# Reviewing a minibinder against a TlpA family protein disulfide reductase

The surface under review runs from a tryptophan beside the target's Cys-Ser-Asn-Cys motif, across a loop rich in glycine and proline, to largely hydrophobic strands. The target is a TlpA family protein disulfide reductase from an Actinomycetota bacterium, and the binder has 66 residues. All structures and binding effects here are predicted, not measured.

Target sequence: MKRSMVLLLLLTSCSFDTSTRESISAYAPCGSIQTTGAAADGVMLQCLDGDGDLAIEAIEGPALISVWASWCSNCEKQRPYLIRAFDESRDRFQIIGVDVEEKSKEVGHKHALARGMAYPQLFDPDGRSSKVFGPGVPITQFIDENQKLVFQQIGAFSSYDDLVEKIYKYLGVEIS

Starting binder: MKFSINFRKPNKPSNPPYKGPVEVEYDEKTGEITVKSKDFTEEELEEIKRFLKEFLEEKGVFSVER

The predicted pose of the binder on its target:
Amino acid sequence: MKRSMVLLLLLTSCSFDTSTRESISAYAPCGSIQTTGAAADGVMLQCLDGDGDLAIEAIEGPALISVWASWCSNCEKQRPYLIRAFDESRDRFQIIGVDVEEKSKEVGHKHALARGMAYPQLFDPDGRSSKVFGPGVPITQFIDENQKLVFQQIGAFSSYDDLVEKIYKYLGVEIS
Amino acid sequence: MKFSINFRKPNKPSNPPYKGPVEVEYDEKTGEITVKSKDFTEEELEEIKRFLKEFLEEKGVFSVER
């Protein structure tokens, strides 16, 4: 008789991952990054999504600069937290990814799309950014509205709440 | 303070370029750094320790996962 077609749909809708992170077709364009416009002497990184470049030092705070690589297991631990924080930011602060130490730019680009990293992305072609960020990944720099580095997270955030508390403490923004 | 961070092998080209986490213990009082990893030789870990020492001593603003 009636088969519970709903039951079959429920079984097929059992997701594989609790975070339910979907791939995306594009992340926010590199041109959407707000800048101070005063960075002629900065470390120039490429836009991960195509042509263009931007000095790290030109990024306008309040901002988080999240340094990552596709091969980085600790970067994967915190990725859901950063994606959620980006969704909750509502333009009160920026989140910018910096893709480093990839085999190629295309590897990093495809990884960002596959993992739903919707915030804008820069790319370091040769390790030049390590003088700014230090060695290893993940590293997240907190830049305040006066363009000052006020906090640097080394290693992954332990939870979304850990990230939220630090955003409030160092940038003065409350998110859910 | 203890944290885990991923490094690419310092002197090796890609594939597999990185290898897993390095467990770091940093004593803020003495400035001593201890590094351990299953994925790096002792020589590679000494290179990583030198990178971390320079970084941790220069920036002055840190937090790590506990």
């Amino acid at each position: 008789m009636k088969r519970s077609m709903v039951l079959l749909l429920l079984l097929t809708s059992c997701s594989f991952d609790t975070s339910t992170r979907e791939s995306i077709s594009a992340y926010a364009p590199c041109g959407s990054i707000q800048t101070t416009g005063a960075a002629a002497d900065g470390v120039m990184l490429q836009c991960l999504d195509g042509d263009g470049d931007l000095a790290i030092e030109a990024i306008e705070g309040p901002a988080l600069i999240s340094v990552w690589a596709s091969w980085c297991s600790n970067c994967e631990k915190q990725r859901p937290y950063l994606i959620r924080a980006f969704d909750e930011s509502r333009d009160r602060f920026q989140i910018i990814g910096v893709d480093v130490e990839e085999k190629s730019k295309e590897v990093g680009h495809k990884h960002a799309l596959a993992r739903g990293m919707a915030y804008p992305q820069l790319f370091d072609p040769d390790g030049r950014s390590s003088k700014v960020f230090g060695p290893g990944v993940p590293i997240t720099q907190f830049i305040d509205e006066n363009q000052k580095l006020v906090f640097q997270q080394i290693g992954a955030f332990s939870s979304y709440d850990d990230l939220v508390e630090k955003i409030y403490k160092y940038l003065g923004v409350e998110i859910s | 303070m203890k944290f885990s961070i991923n490094f690419r092998k310092p002197n090796k080209p890609s594939n597999p370029p990185y290898k897993g986490p390095v467990e770091v213990e940093y004593d803020e009082k003495t400035g001593e750094i201890t590094v351990k990893s299953k994925d790096f030789t002792e020589e590679e870990l000494e290179e990583i320790k030198r990178f971390l020492k320079e970084f941790l001593e220069e920036k002055g603003v840190f937090s790590v996962e506990r």

Each mutant is made from and compared with the incumbent, the best design so far. The first incumbent is the starting binder, which cannot be placed reliably on the target. All replacements are in the binder.

## p.Ile5Val, p.Phe7Trp and p.Ser63Arg

When these replacements enter the incumbent, predicted binding holds about steady. On the binder's first strand, position 5 shrinks and position 7 grows, while loop position 63 gains a positive charge. Placement remains uncertain, and none is kept.

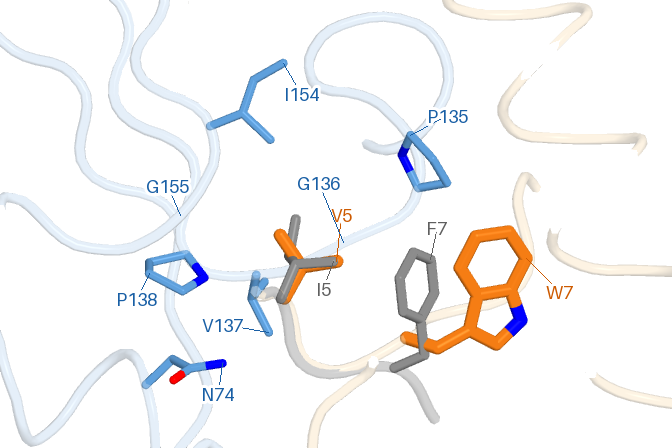
p.Ile5Val and p.Phe7Trp, with old side chains in gray, new ones in orange and target residues, including Gly136, Val137 and Ile154, in blue. These views use one predicted model apiece and draw its polar contacts as dashes; the text counts only contacts that most of the models share.

## p.Phe7Ala, p.Arg8Gly and p.Phe55Tyr

The sequence containing these replacements is predicted to bind about as tightly as the incumbent. It sheds two large first-strand side chains and adds a hydroxyl to a ring on the helix. No dependable binding mode emerges, and the incumbent stays.

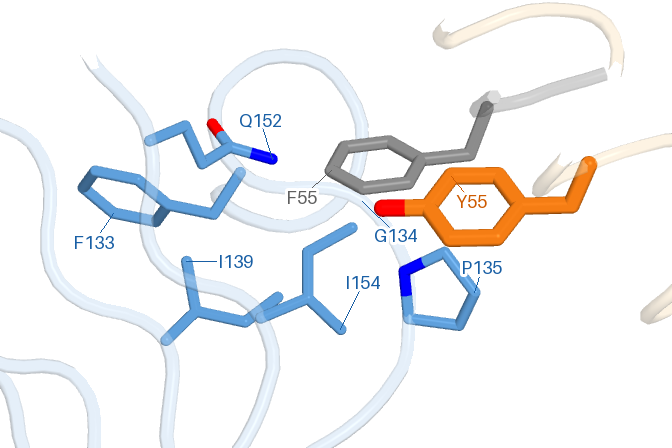
p.Phe55Tyr with target Phe133, Pro135 and Ile139.

## p.Phe7His, p.Tyr18Trp and p.Ser63Glu

This combination is roughly binding-neutral in the prediction. The first strand receives a more polar ring, and the loops a larger ring and an acid. The binder's position stays unresolved, and the mutant is set aside.

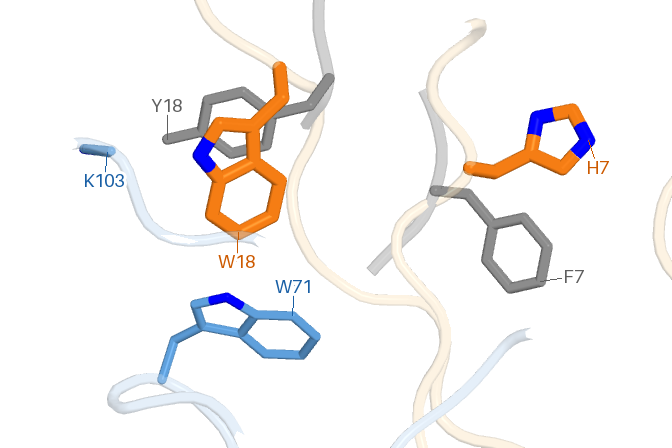
p.Phe7His and p.Tyr18Trp with target Trp71 and Lys103, the old binder superimposed on the new pose.

## p.Phe7Val, p.Pro21Ser and p.Glu65Asn

This change is about neutral for computed binding. The mutant does settle into a defined position: binder Ser21, on the second strand, hydrogen-bonds to target Asn74, and binder Val7 grazes target Gly136. The binder's loop residue Asn65 finds no lasting partner. A definable pose is evidently not enough, and nothing carries forward.

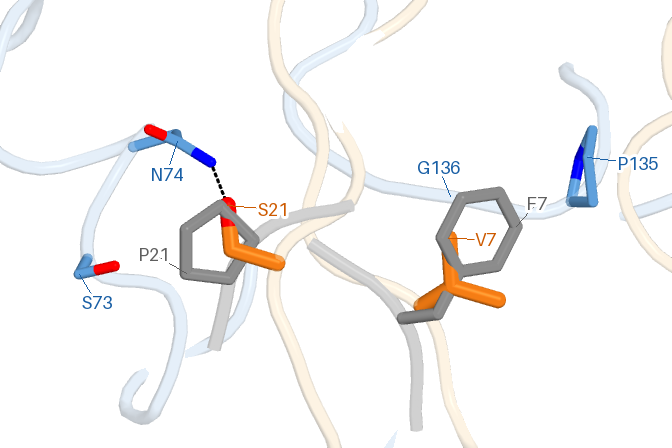
p.Phe7Val and p.Pro21Ser with target Ser73, Asn74, Pro135 and Gly136.

## p.Phe55Gln, p.Leu56Thr and p.Val61Ile

Introducing these replacements lowers the binder's predicted affinity, so they are dropped. Two hydrophobic helix residues turn polar, and a loop residue grows slightly. Losing nonpolar surface may weaken the fold or the interface, but neither design offers trustworthy contacts to check this against.

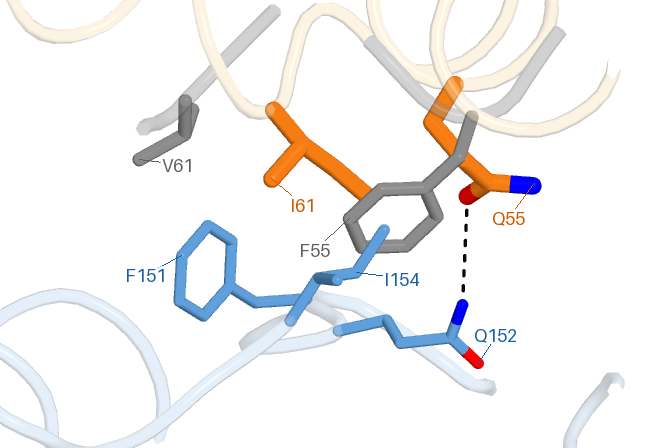
p.Phe55Gln and p.Val61Ile with target Phe151, Gln152 and Ile154, the old binder superimposed on the new pose.

## p.Asn6Gln, p.Pro17Met and p.Glu65Trp

When the incumbent takes these replacements, modelled binding hardly moves. The first-strand amide lengthens by one carbon, and two loop positions gain bulky hydrophobic groups. There is still no clear interface to interpret, and the incumbent stands.

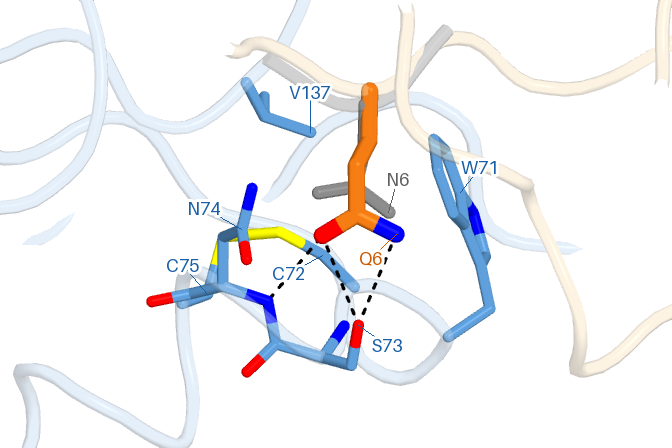
p.Asn6Gln with target Trp71 through Cys75 and Val137.

## p.Asn15Gln, p.Phe62Leu and p.Glu65Leu

The sequence carrying these loop replacements is expected to bind with much the same tightness. It adopts a definite pose, with binder Leu62 against target Leu149, while binder Gln15 and Leu65 make no persistent contact. That hydrophobic pairing brings no net advantage, and the set is not retained.

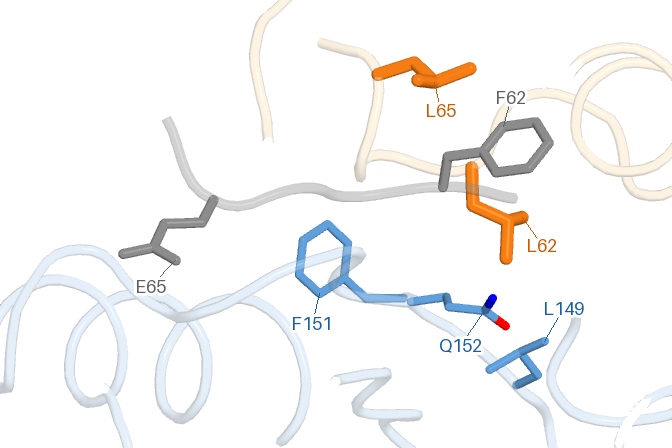
p.Phe62Leu and p.Glu65Leu with target Leu149, Phe151 and Gln152, the old binder superimposed on the new pose.

## p.Phe55Met and p.Phe62Tyr

This pair is predicted to be essentially binding-neutral. A flexible thioether replaces the helix ring, and the loop ring gains a hydroxyl. The mutant cannot be positioned with confidence, and the incumbent remains.

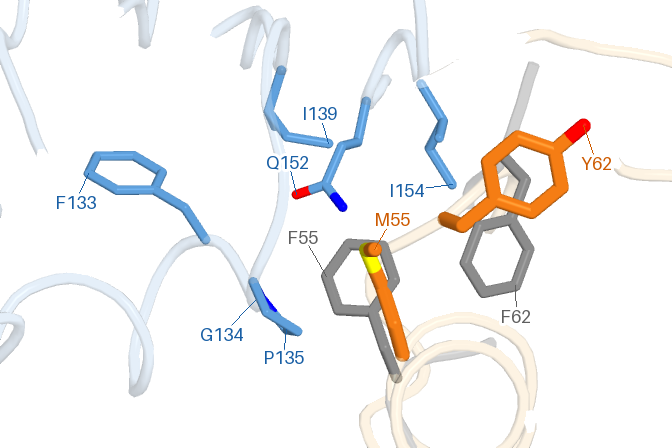
p.Phe55Met and p.Phe62Tyr with target Phe133, Pro135, Ile139 and Gln152.

## p.Pro17Lys, p.Phe51Tyr and p.Phe55Val

The combined change is close to neutral for modelled binding. A rigid loop residue becomes flexible and charged, one helix ring gains a hydroxyl, and another gives way to a small branched group. Contacts remain undefined, and none of the three is adopted.

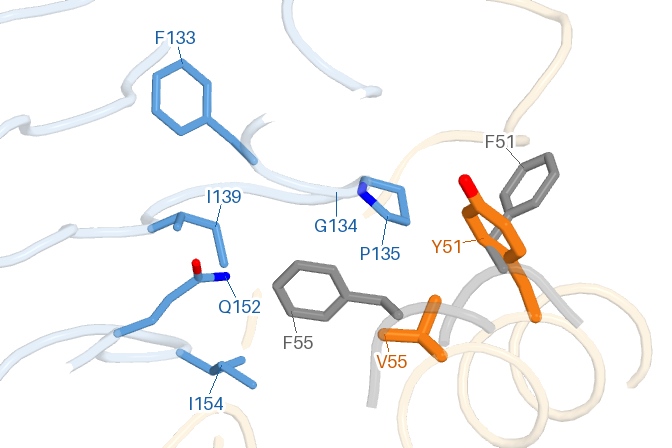
p.Phe55Val and p.Phe51Tyr with target Phe133, Pro135 and Ile139.

## p.Ile5Gln and p.Lys19Tyr

Introducing this pair greatly raises the binder's predicted affinity, and the mutant becomes the incumbent. An uncertain placement gives way to a defined interface. Binder Gln5, on the first strand, hydrogen-bonds to the backbone of target Gly136 and Pro138 and rests against target Gly136, Val137 and Ile154. Binder Tyr19, on the second strand, lies against target Trp71.

Glutamine's amide can satisfy exposed backbone groups, which neither isoleucine nor the earlier valine can do with its side chain. Tyrosine offers the tryptophan an aromatic face. Both plausibly help, but their shares cannot be separated.

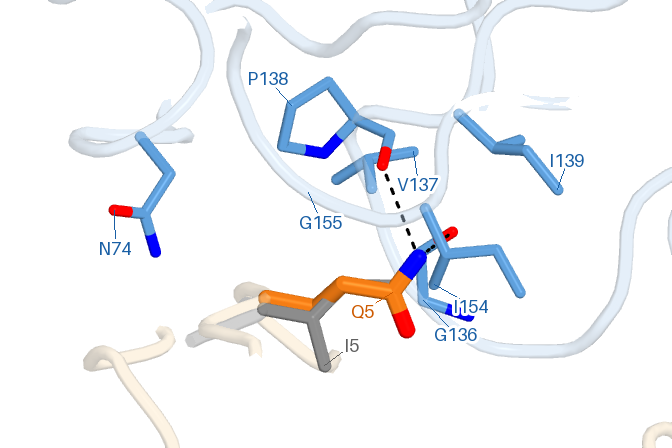
p.Ile5Gln with target Gly136, Val137, Pro138 and Ile154.

## p.Asn6Asp, p.Leu52Met and p.Arg66Glu

When these replacements join the incumbent, predicted binding improves, and all carry forward. Binder Asp6 preserves the asparagine's contacts with the target: packing against Trp71 and Cys72, hydrogen bonds to Ser73 and Asn74, and main-chain pairing with Val137. Its backbone partners now include target Ser73 alongside Asn74. These residues begin a helix, where free NH groups generally suit a carboxylate.

Binder Met52, on the helix, meets target Pro135 as leucine does. At the binder's tail, Glu66 gives up arginine's hydrogen bonds to target Gln141 and the Ile56 backbone, and its packing against target Ile143. Aspartate is a plausible source of the gain, though no mutant isolates it.

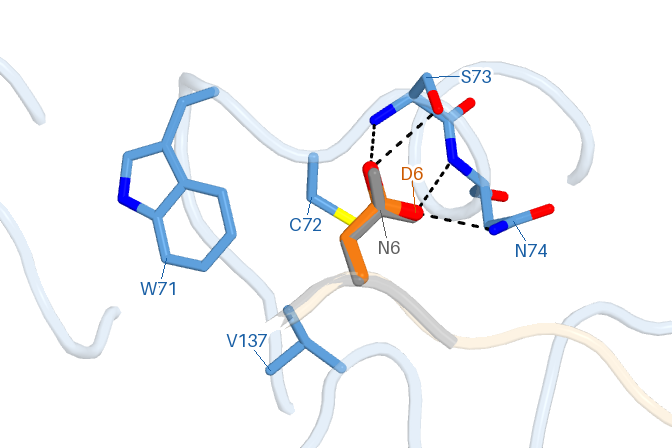
p.Asn6Asp with target Trp71, Cys72, Ser73, Asn74 and Val137.

## p.Glu47Ile, p.Phe51Lys and p.Ser63Thr

The sequence containing these replacements is predicted to bind more tightly and takes over as incumbent. Binder Thr63 reaches target Val150, perhaps through its added methyl group, where serine has no stable contact. On the binder's helix, Lys51 keeps phenylalanine's contact with target Pro135, and position 47 has no steady partner in either form. The binder also becomes more positive, so the gain cannot be assigned to threonine alone.

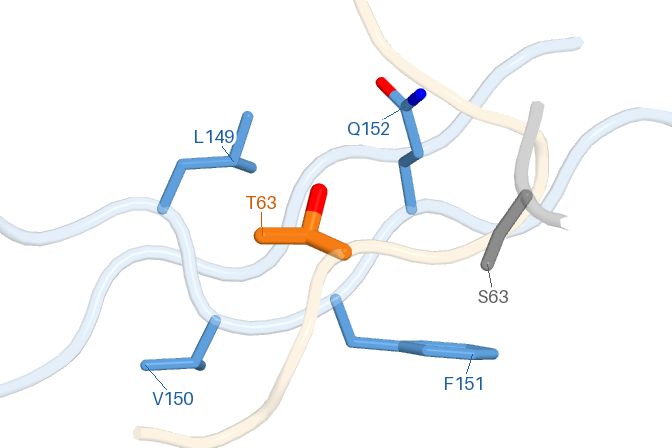
p.Ser63Thr with target Leu149 through Gln152, the old binder superimposed on the new pose.

## p.Asp6Tyr and p.Pro21Ile

This pair is a large loss for predicted binding and is discarded. Binder Tyr6 still hydrogen-bonds to target Ser73 and pairs with the Val137 main chain, but loses the bonds to target Asn74 and the Ser73 backbone. Binder Ile21, like proline, only brushes the target. Elsewhere, binder Arg8 leaves target Trp71, and binder Phe55 leaves target Pro135. A bulky ring probably fits the start of the target's helix poorly and shifts the binder, although the isoleucine may contribute.

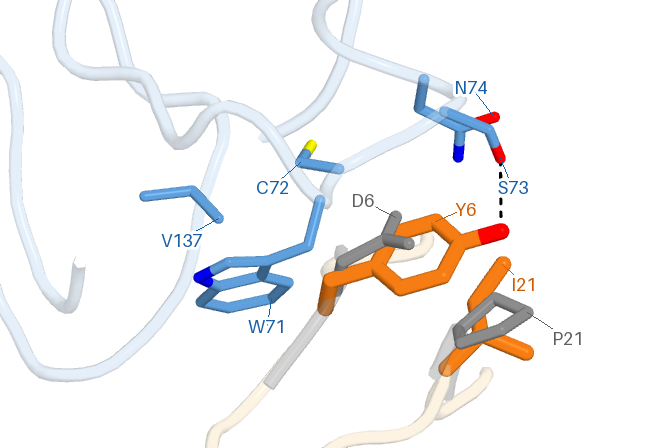
p.Asp6Tyr and p.Pro21Ile with target Trp71, Ser73, Asn74 and Val137.

## p.Ser4Phe, p.Gln5Val and p.Asp6Glu

This first-strand change badly hurts computed binding, and the incumbent stays. Binder Phe4 lacks serine's hydrogen bond to target Asn74. Binder Val5 still touches the target's loop, but forfeits the bonds to Gly136 and Pro138 and the contact with Ile154. Binder Glu6 retains aspartate's hydrogen bonds while losing its packing against target Trp71 and Ser73.

Farther away, binder Phe55 loses target Ile139, and binder Val64 picks up target Tyr170. An acid at position 6 thus seems insufficient by itself: its length, its polar neighbours or both may matter.

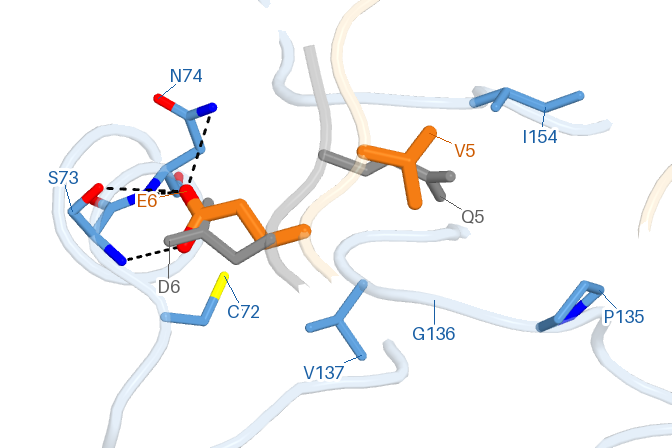
p.Asp6Glu and p.Gln5Val with target Ser73, Asn74, Gly136 and Ile154.

## p.Asp6Val, p.Phe7Trp and p.Phe62Met

Introducing these replacements sharply lowers expected affinity, and none is kept. Binder Val6 maintains main-chain pairing with target Val137, but its side chain cannot hydrogen-bond to target Ser73 or Asn74. Binder Trp7 covers target Pro135 and Gly136 as phenylalanine does. Binder Met62 loses target Phe151, which binder Thr63 now touches.

Binder Ser4, Arg8 and Lys51 also lose their respective contacts with target Asn74, Trp71 and Pro135. Removal of the polar anchor is a likely cause, though the other replacements may share the blame.

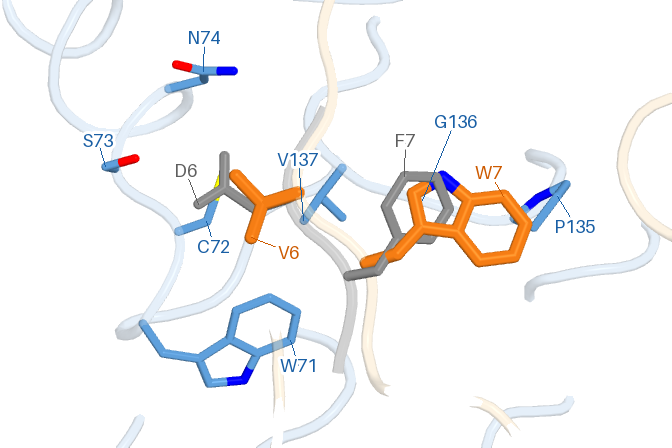
p.Asp6Val and p.Phe7Trp with target Ser73, Asn74, Pro135 and Gly136.

## The resulting design

The best design overall combines p.Ile5Gln, p.Asn6Asp, p.Lys19Tyr, p.Glu47Ile, p.Phe51Lys, p.Leu52Met, p.Ser63Thr and p.Arg66Glu. Its predicted binding is far better than the starting binder's, and its interface is modelled with confidence.

Final binder: MKFSQDFRKPNKPSNPPYYGPVEVEYDEKTGEITVKSKDFTEEELEIIKRKMKEFLEEKGVFTVEE

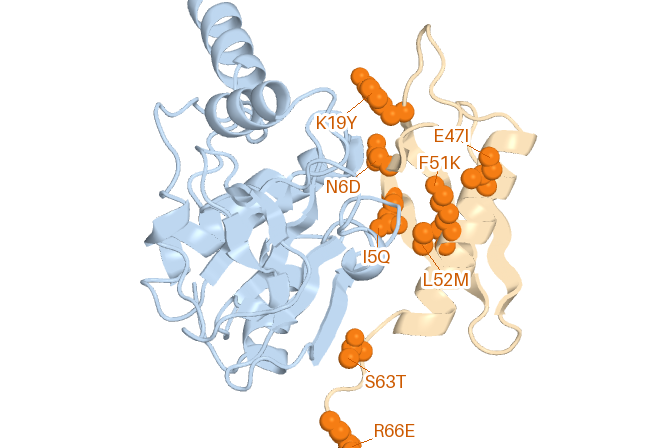
The whole final complex, with the target in pale blue, the binder in pale orange and side chains that differ from the start as orange spheres.

## What this target wants from a binder

The predictions favor a first strand that pairs with the backbone of target Val137 and carries polar side chains. Binder Gln5 supplies an amide for the target's Gly136 and Pro138 backbone. Binder Asp6 supplies a short acid for target Ser73 and Asn74, with binder Ser4 also bonding to Asn74.

Around this centre, they favor aromatic and aliphatic packing. Binder Tyr19 and Arg8 cover target Trp71, and the arginine also bonds to the target's Glu101 backbone. Binder Phe7, Lys51, Met52 and Phe55 surround target Pro135. Along the target's strands, binder Phe3, Phe62 and Thr63 meet Ile154, Phe151 and Val150, respectively.

The predictions argue chiefly against trading the hydrogen-bonding side chains at binder positions 4 to 6 for hydrophobic or bulky ones, a feature of every large loss. Because the replacements always come in groups, these preferences remain inferences about individual positions.